The starting design was a nanobody of 124 residues, modelled against the UPF0122 protein DIU44_05115 from the Terrabacteria group. The structures were computed, and every verdict on binding was drawn from them with no measurement behind it.

Target sequence: MIDLEKREEVIALYDIYNELLTDKQKMYFEEYYYCDMTLQEIASLHNISRNAVFDQLKKTISICEKYENSLHNLKNQKLLNQALELNSLNDIKEIIKNIIKE

Starting nanobody: QVQLQESGGGLVQAGGSLKLSCTASGLTISSYFMGWFRQIARKKREFVASISPRRGYTNYLDSVKGRFIISRDDAKNTLYLQMNSLKPEDTAVYYCAAHEPRSRDGSPEGGWYWGQGTQVTVSS

Modelled complex:
């Protein structure tokens, strides 16, 4: 289930996996999420339908989620950031053990 | 206030080259979607080339691909369009443009900032 309006989560996934995407996938994603263009503005700029832009964005997000479900790079990044805020060596080690255990 | 000023237009023979410049004030071009558009007499403006913010992904009108190169110089806050292998059909007024995000300046609608345009005339 793809929700284009979950911007923070979607952008975090994209920032990790964008180099695995095609140039077209990156272009439409950045126009929508970084440039705040509407679907209609992107469609008009590139002479394609609004639905084609929406479908391409959906596909791009789905690909990033598929990579994350297998690789967990976003999850592990969050765990490491959490560990940086802890004061207990034992608690820090437990987070690191969970990341290594996969 | 945002101002975009084009320069570098002129008369050139077919097959020749020109380099257009657009100096921006009131915005940082590396943070904006920047583009070149052109208007042939009695027709609507058409997209020519764009460069995305930050990463600088470029896009081109099919008929100019391989002949035109968009670039930017962040230190000079200047956008460029190198136009090579010019043809008479490239004759137009060329405009520099920046896309203002819908909510960036408190406006509920997005929009475009436009320069005044620079004439490019390609003779046979």
């Amino acid at each position: 289930m793809i929700d284009l309006e979950k911007r923070e989560e979607v952008i975090a996934l994209y920032d990790i996996y964008n180099e695995l995407l095609t140039d077209k996938q990156k272009m439409y994603f950045e126009e929508y999420y970084y440039c705040d263009m509407t679907l209609q503005e992107i469609a008009s700029l590139h002479n394609i339908s609004r639905n084609a832009v929406f479908d391409q964005l959906k596909k791009t997000i789905s690909i990033c989620e598929k990579y994350e479900n297998s690789l967990h790079n976003l999850k592990n990044q969050k765990l490491l950031n959490q560990a940086l805020e802890l004061n207990s060596l034992n608690d820090i080690k437990e987070i690191i053990k969970n990341i290594i255990k996969e | 206030q945002v101002q975009l000023q084009e320069s570098g237009g002129g008369l050139v023979q077919a097959g020749g080259s020109l380099k257009l410049s657009c100096t921006a004030s009131g915005l940082t071009i590396s943070s904006y979607f920047m583009g070149w558009f052109r208007q042939i007499a009695r027709k609507k403006r058409e997209f020519v080339a764009s460069i995305s913010p930050r990463r600088g992904y470029t896009n081109y009108l099919d008929s100019v691909k391989g002949r035109f190169i968009i670039s930017r110089d962040d230190a000079k806050n200047t956008l460029y369009l190198q136009m090579n292998s010019l043809k008479p059909e490239d004759t137009a007024v060329y405009y520099c443009a920046a896309h203002e995000p819908r909510s960036r300046d408190g406006s509920p609608e997005g929009g475009w900032y436009w320069g005044q345009g620079t004439q490019v005339t390609v003779s046979s």

Residues are numbered sequentially along each chain, without an antibody numbering scheme. The nanobody sat on a largely helical surface. Its Phe33 in CDR1 touched the target's Glu31, Cys35, Met37 and Leu45, and framework residues Phe37 and Phe47 also met Leu45. CDR2 lay along the target's Lys26 to Cys35, while CDR3 covered the loop from Asp36 to Thr38 and reached Glu41.

## Mutant 1: position 53

Changing proline 53 to arginine in CDR2 was predicted to be deleterious. Proline had rested against the target's Cys35, whereas the mutant could not be placed reliably. A long, charged side chain may have been a poor substitute for the compact ring.

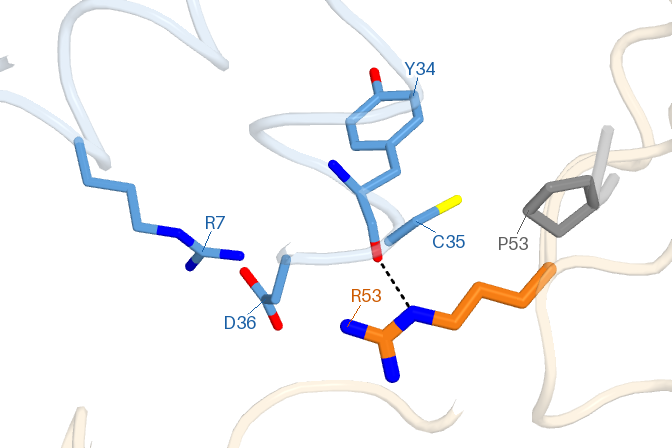
Proline 53 (gray) to arginine (orange), with the target's Tyr34, Cys35 and Asp36 in blue. These views use one predicted model apiece and draw its polar contacts as dashes; some don't hold up in repeat predictions, and the text doesn't count them.

## Mutant 2: positions 57 and 101

Tyrosine 57 to aspartate, with proline 101 to glutamine, weakened predicted binding. Tyr57 had hydrogen-bonded to the target's Lys26 and lain against Glu30, while Pro101 touched Asp36. No dependable pose emerged. Aspartate might have been repelled by Glu30, but either mutation could have been responsible.

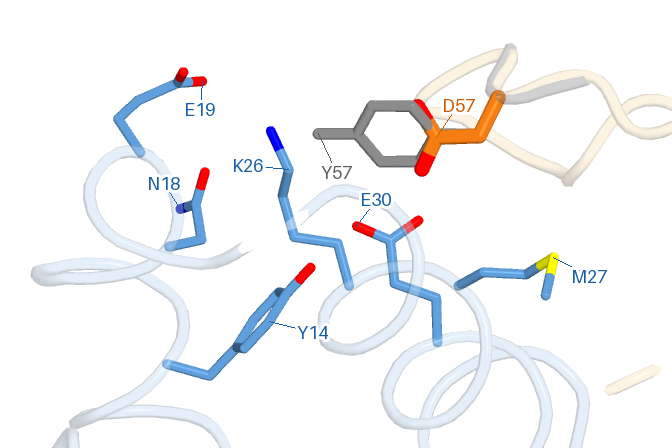
Tyrosine 57 to aspartate, overlaid on the earlier pose, near the target's Lys26, Met27 and Glu30.

## Mutant 3: positions 59 and 102

Asparagine 59 to arginine and arginine 102 to phenylalanine together gave a predicted loss. Asn59 had touched the target's Met27 and hydrogen-bonded to His46, and Arg102 had leaned on Thr38. The mutant's placement was too uncertain to explain the result.

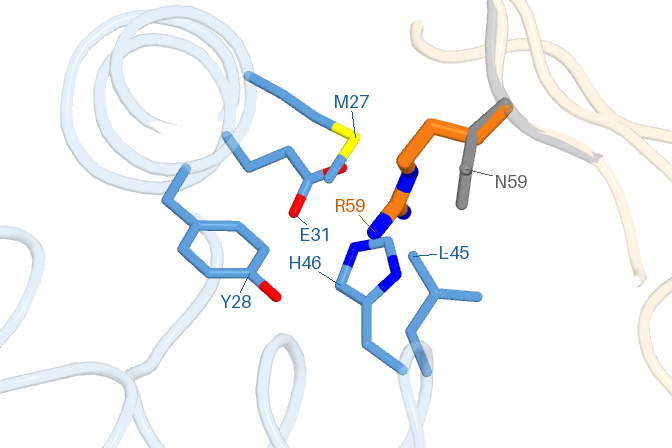
Asparagine 59 to arginine, overlaid on the earlier pose, near the target's Met27, Glu31 and His46.

## Mutant 4: positions 52 and 57

Serine 52 to lysine, paired with tyrosine 57 to glutamine, was expected to hurt. Ser52 had only grazed the target's Glu30. Lysine offered a complementary charge, but glutamine gave up the ring that covered Lys26 and Glu30, and the model found no convincing arrangement.

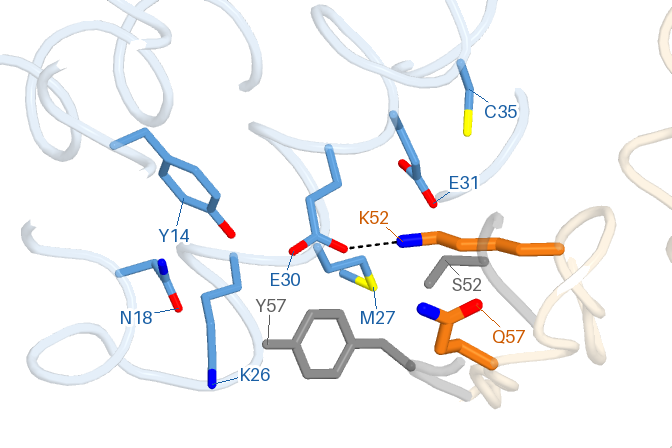
Serine 52 to lysine and tyrosine 57 to glutamine, with the target's Lys26, Glu30 and Glu31.

## Mutant 5: positions 32 and 57

Tyrosine 32 to asparagine and tyrosine 57 to leucine produced a large predicted gain. Position 32 in CDR1 had no lasting target contact before or after. Leu57 gave up the hydrogen bond to the target's Lys26 but lay against Lys26, Met27 and Glu30, whose hydrocarbon portions plausibly suited it.

Hydrogen bonds formed from the binder's Ser52 to Glu30, Arg55 to Tyr34, and His99 to the Cys35 backbone, while those from Arg55 to Asn18 and Asn59 to His46 disappeared. Neither mutation was tested alone, and both were carried forward.

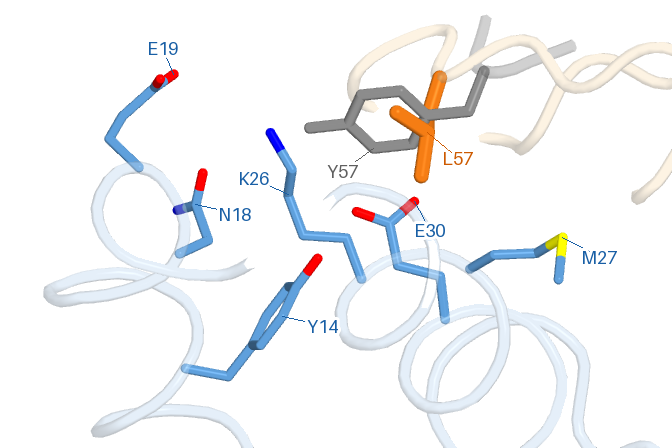
Tyrosine 57 to leucine, with the target's Lys26, Met27 and Glu30.

## Mutant 6: positions 54 and 55

Arginine 54 to valine with arginine 55 to methionine was far inferior by the score to the best design so far. Val54 preserved the contact with the target's Tyr34. Met55 touched Asn18 and Glu30, but lacked arginine's salt bridge to Asp15 and hydrogen bond to Tyr34. Removing positive charge beside acidic residues was a likely cost.

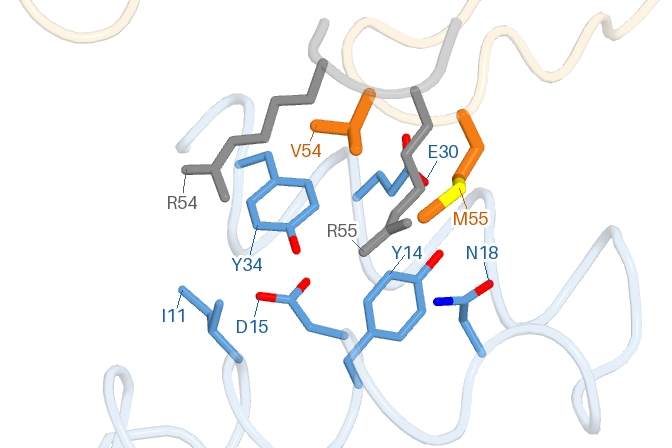
Arginine 54 to valine and arginine 55 to methionine, with the target's Asp15, Asn18, Glu30 and Tyr34.

## Mutant 7: position 55

Arginine 55 to asparagine alone was predicted to be strongly deleterious. Asparagine hydrogen-bonded to the target's Glu30 in place of arginine's links to Asp15 and Tyr34, and the binder's Leu57 lost touch with Glu30. Neighbouring Arg54 took over the Asp15 salt bridge without rescuing the design, suggesting that position 55 itself needed arginine's reach and charge.

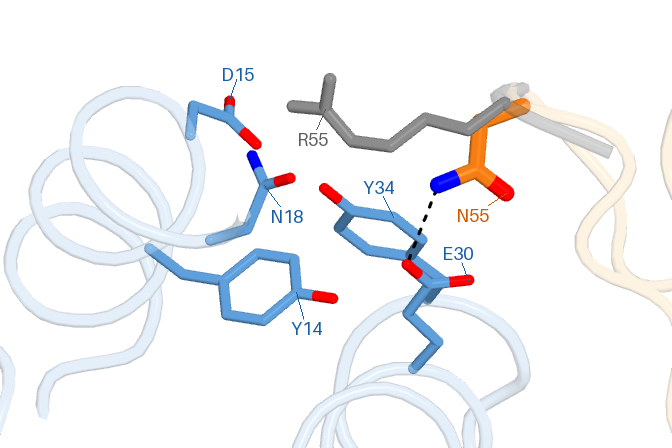
Arginine 55 to asparagine, with the target's Asp15, Glu30 and Tyr34.

## Mutant 8: positions 53 and 57

Predicted binding was much weaker with proline 53 to tryptophan and leucine 57 to lysine, and the pose was unresolved. Tryptophan may have crowded the target's Cys35, or lysine may have placed a like charge beside Lys26.

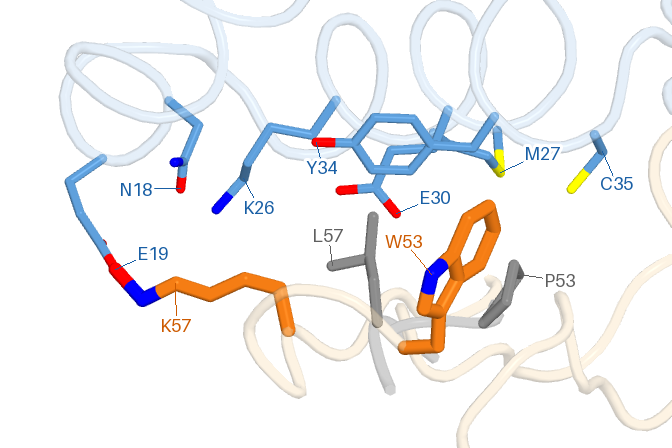
Proline 53 to tryptophan and leucine 57 to lysine, with the target's Lys26, Met27, Glu30 and Cys35.

## Mutant 9: position 99

Histidine 99 to isoleucine in CDR3 brought a large predicted loss. Histidine had touched the target's Met37 while hydrogen-bonding to Glu41 and the Cys35 backbone. Isoleucine's side chain could not make those bonds, which may explain why no trustworthy pose remained.

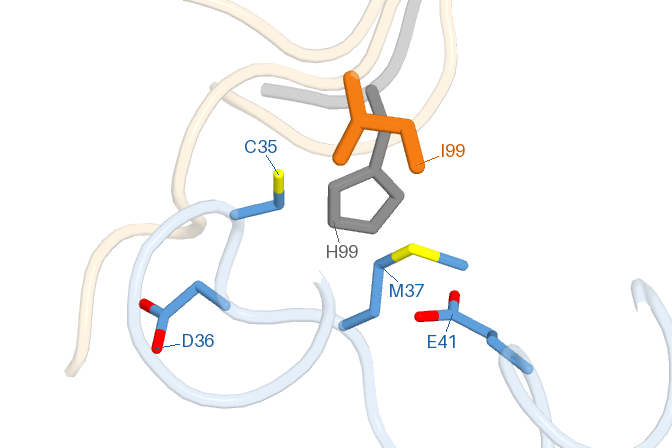
Histidine 99 to isoleucine, with the target's Cys35, Met37 and Glu41.

## Mutant 10: positions 57 and 102

Leucine 57 to arginine, combined with arginine 102 to histidine, was expected to hurt greatly. The pair replaced a nonpolar contact with the target's Lys26, Met27 and Glu30, as well as the arginine that by then formed a salt bridge with Glu41. The binding mode became uncertain, and the two effects could not be separated.

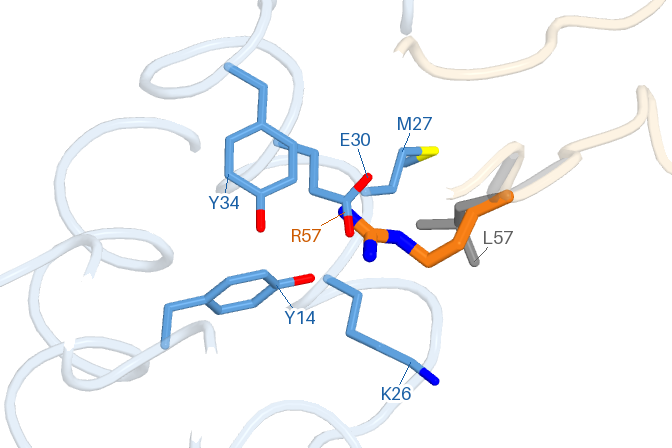
Leucine 57 to arginine, overlaid on the earlier pose, near the target's Lys26, Met27 and Glu30.

## Mutant 11: position 52

Serine 52 to leucine was predicted to be beneficial. Serine's hydrogen bond to the target's Glu30 gave way to packing against Met27 and Glu31, while the binder's Phe33 lost contact with Glu31. Covering more nonpolar surface apparently outweighed the polar bond. Leu52 joined Asn32 and Leu57 in the best design so far.

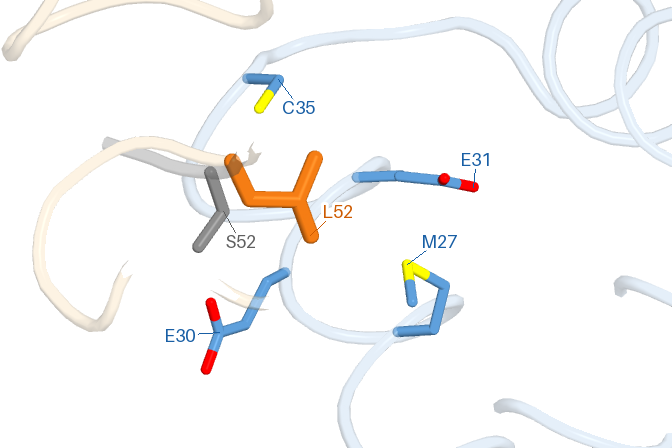
Serine 52 to leucine, with the target's Met27, Glu30 and Glu31.

## Mutant 12: position 59

Asparagine 59 to aspartate was predicted to be neutral. Both side chains rested on the target's Met27, suggesting that this contact tolerated a negative charge in a residue of similar shape. Asparagine was retained.

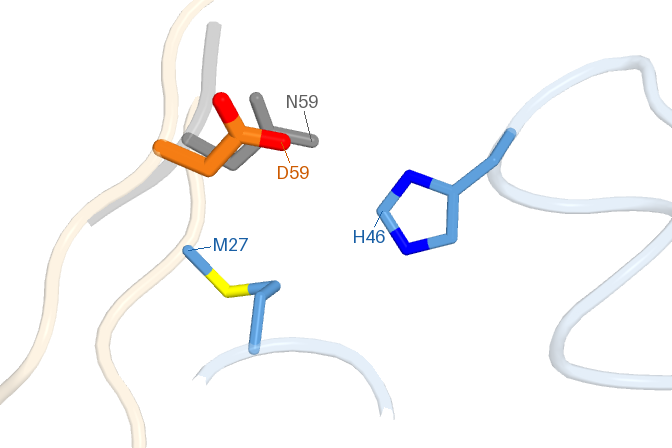
Asparagine 59 to aspartate, with the target's Met27 and His46.

## Mutant 13: positions 57 and 112

Leucine 57 to tryptophan with tryptophan 112 to arginine was far inferior by the score. Leu57 had fitted against the target's Lys26 and Met27, while Trp112 in CDR3 covered Met37 and hydrogen-bonded to Glu41. The pose was in doubt, so added bulk at 57 and the lost ring at 112 both remained possible causes.

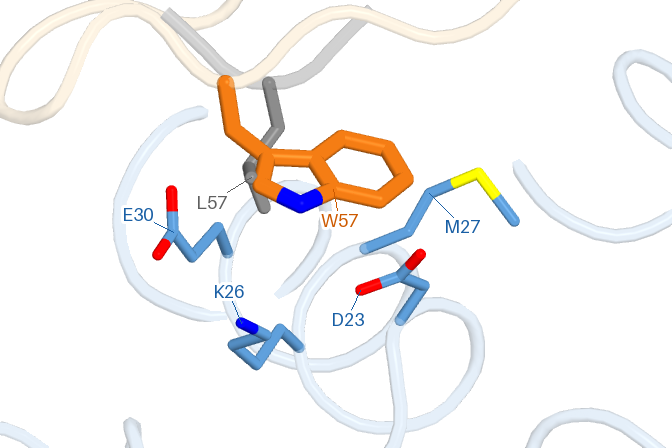
Leucine 57 to tryptophan, with the target's Lys26, Met27 and Glu30.

## Mutant 14: position 33

Phenylalanine 33 to glutamine gave a predicted loss. Glutamine hydrogen-bonded to the target's Glu31 but abandoned Cys35, Met37 and Leu45. The binder's His99 also lost its bond to the Cys35 backbone, and Trp112 left Met37. The ring seemed both to cover a hydrophobic patch and to support CDR3.

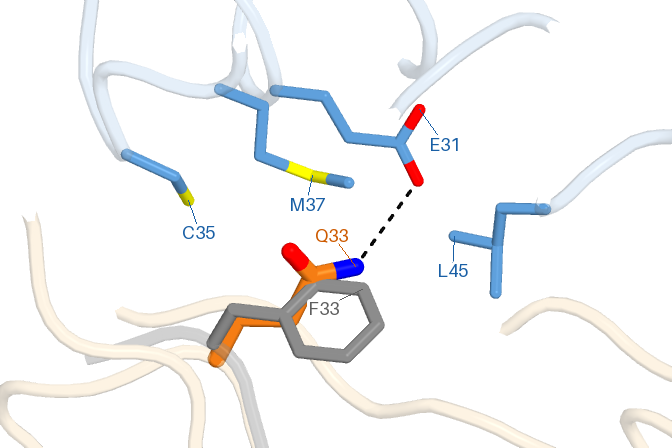
Phenylalanine 33 to glutamine, with the target's Glu31, Cys35, Met37 and Leu45.

## Mutant 15: positions 55 and 57

Arginine 55 to serine with leucine 57 to alanine made predicted binding much weaker. Serine hydrogen-bonded to the target's Glu30, but arginine's salt bridges to Asp15 and Glu30 and its bond to Tyr34 were gone. Alanine no longer reached Lys26 or Met27. New contacts, including another salt bridge from the binder's Arg54 to Asp15, did not compensate.

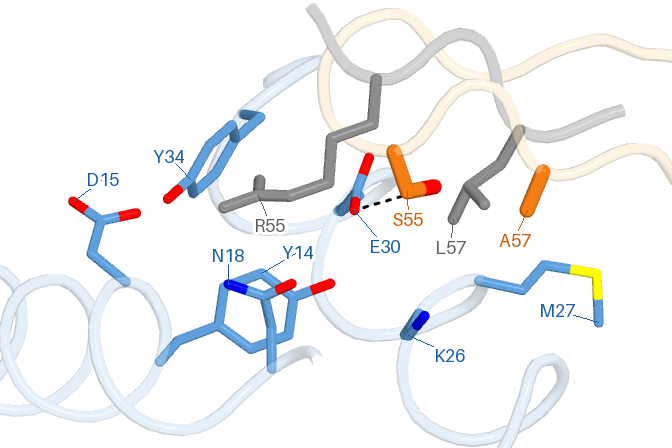
Arginine 55 to serine and leucine 57 to alanine, with the target's Asp15, Lys26, Met27, Glu30 and Tyr34.

## Mutant 16: position 33

Phenylalanine 33 to valine was expected to hurt. Valine kept the target's Cys35 but missed Met37 and Leu45. The binder's Phe37 left Leu45, Trp112 left Met37, and His99 lost its bond to Cys35, although Asn59 regained His46. Read alongside the glutamine mutant, this suggested that the site needed size as well as hydrophobicity.

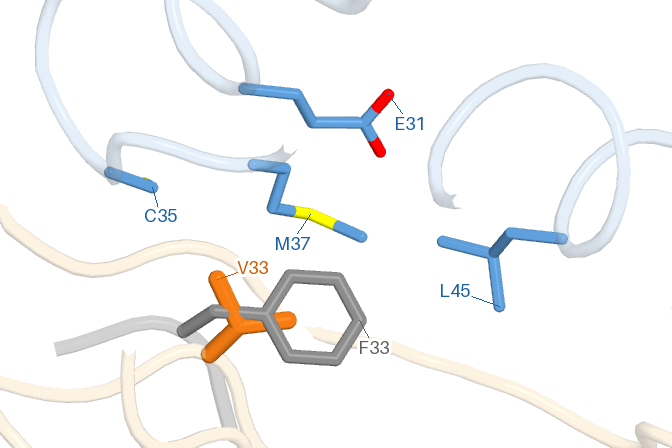
Phenylalanine 33 to valine, with the target's Cys35, Met37 and Leu45.

## Mutant 17: position 53

Proline 53 to glycine was predicted to be deleterious. Its contact with the target's Cys35 vanished, as did those from the binder's Leu52 to Met27 and His99 to the Cys35 backbone. Since arginine had also fared poorly here, proline probably supplied both a close fit and a rigid loop.

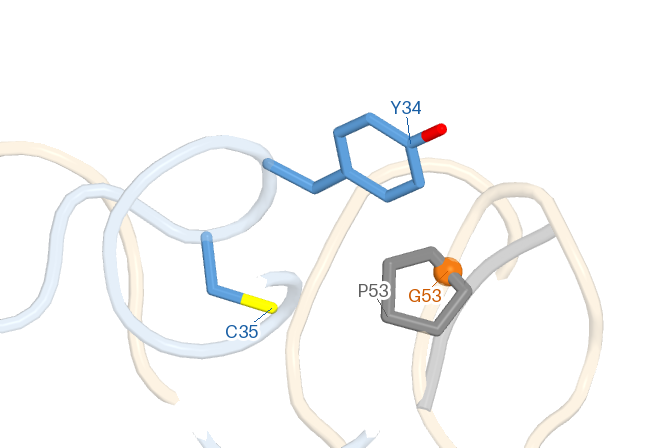
Proline 53 to glycine, with the target's Tyr34 and Cys35.

## What the target favored

The best design overall was mutant 11, carrying tyrosine 32 to asparagine, serine 52 to leucine and tyrosine 57 to leucine. It had a confidently modelled interface and was far superior to the start by the score.

Final nanobody: QVQLQESGGGLVQAGGSLKLSCTASGLTISSNFMGWFRQIARKKREFVASILPRRGLTNYLDSVKGRFIISRDDAKNTLYLQMNSLKPEDTAVYYCAAHEPRSRDGSPEGGWYWGQGTQVTVSS

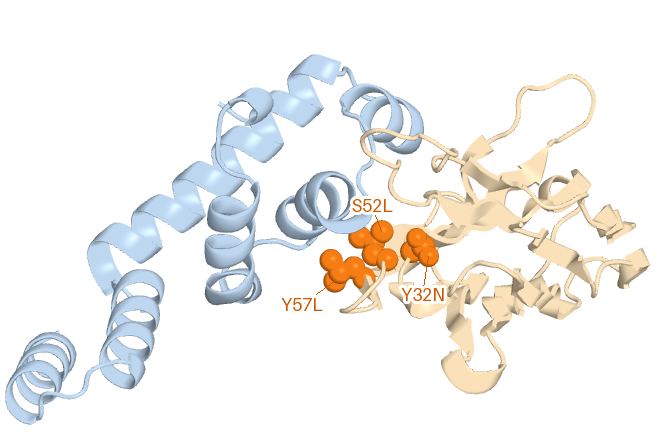
The final complex, with the target in pale blue, the binder in pale orange and the mutated side chains as orange spheres.

The predictions favored a large hydrophobic ring at binder position 33, covering the target's Cys35, Met37 and Leu45, and leucines at 52 and 57 around Met27. They also favored proline at 53 against Cys35, arginine at 55 spanning Asp15, Glu30 and Tyr34, and histidine at 99 bonding to Glu41 and the Cys35 backbone. Position 59 accepted asparagine or aspartate. The binder's Arg102 and Trp112 also engaged Glu41, but were changed only in pairs, leaving their individual importance uncertain.

The predictions argued against shrinking the side chain at 33, replacing the proline at 53, or removing the charge at 55 or the hydrogen bonding at 99. Every alternative to leucine at 57 fared worse too, though always alongside another mutation. On this acidic surface, they favored keeping the well-placed polar bonds and filling the space around Met27 with medium-sized nonpolar side chains.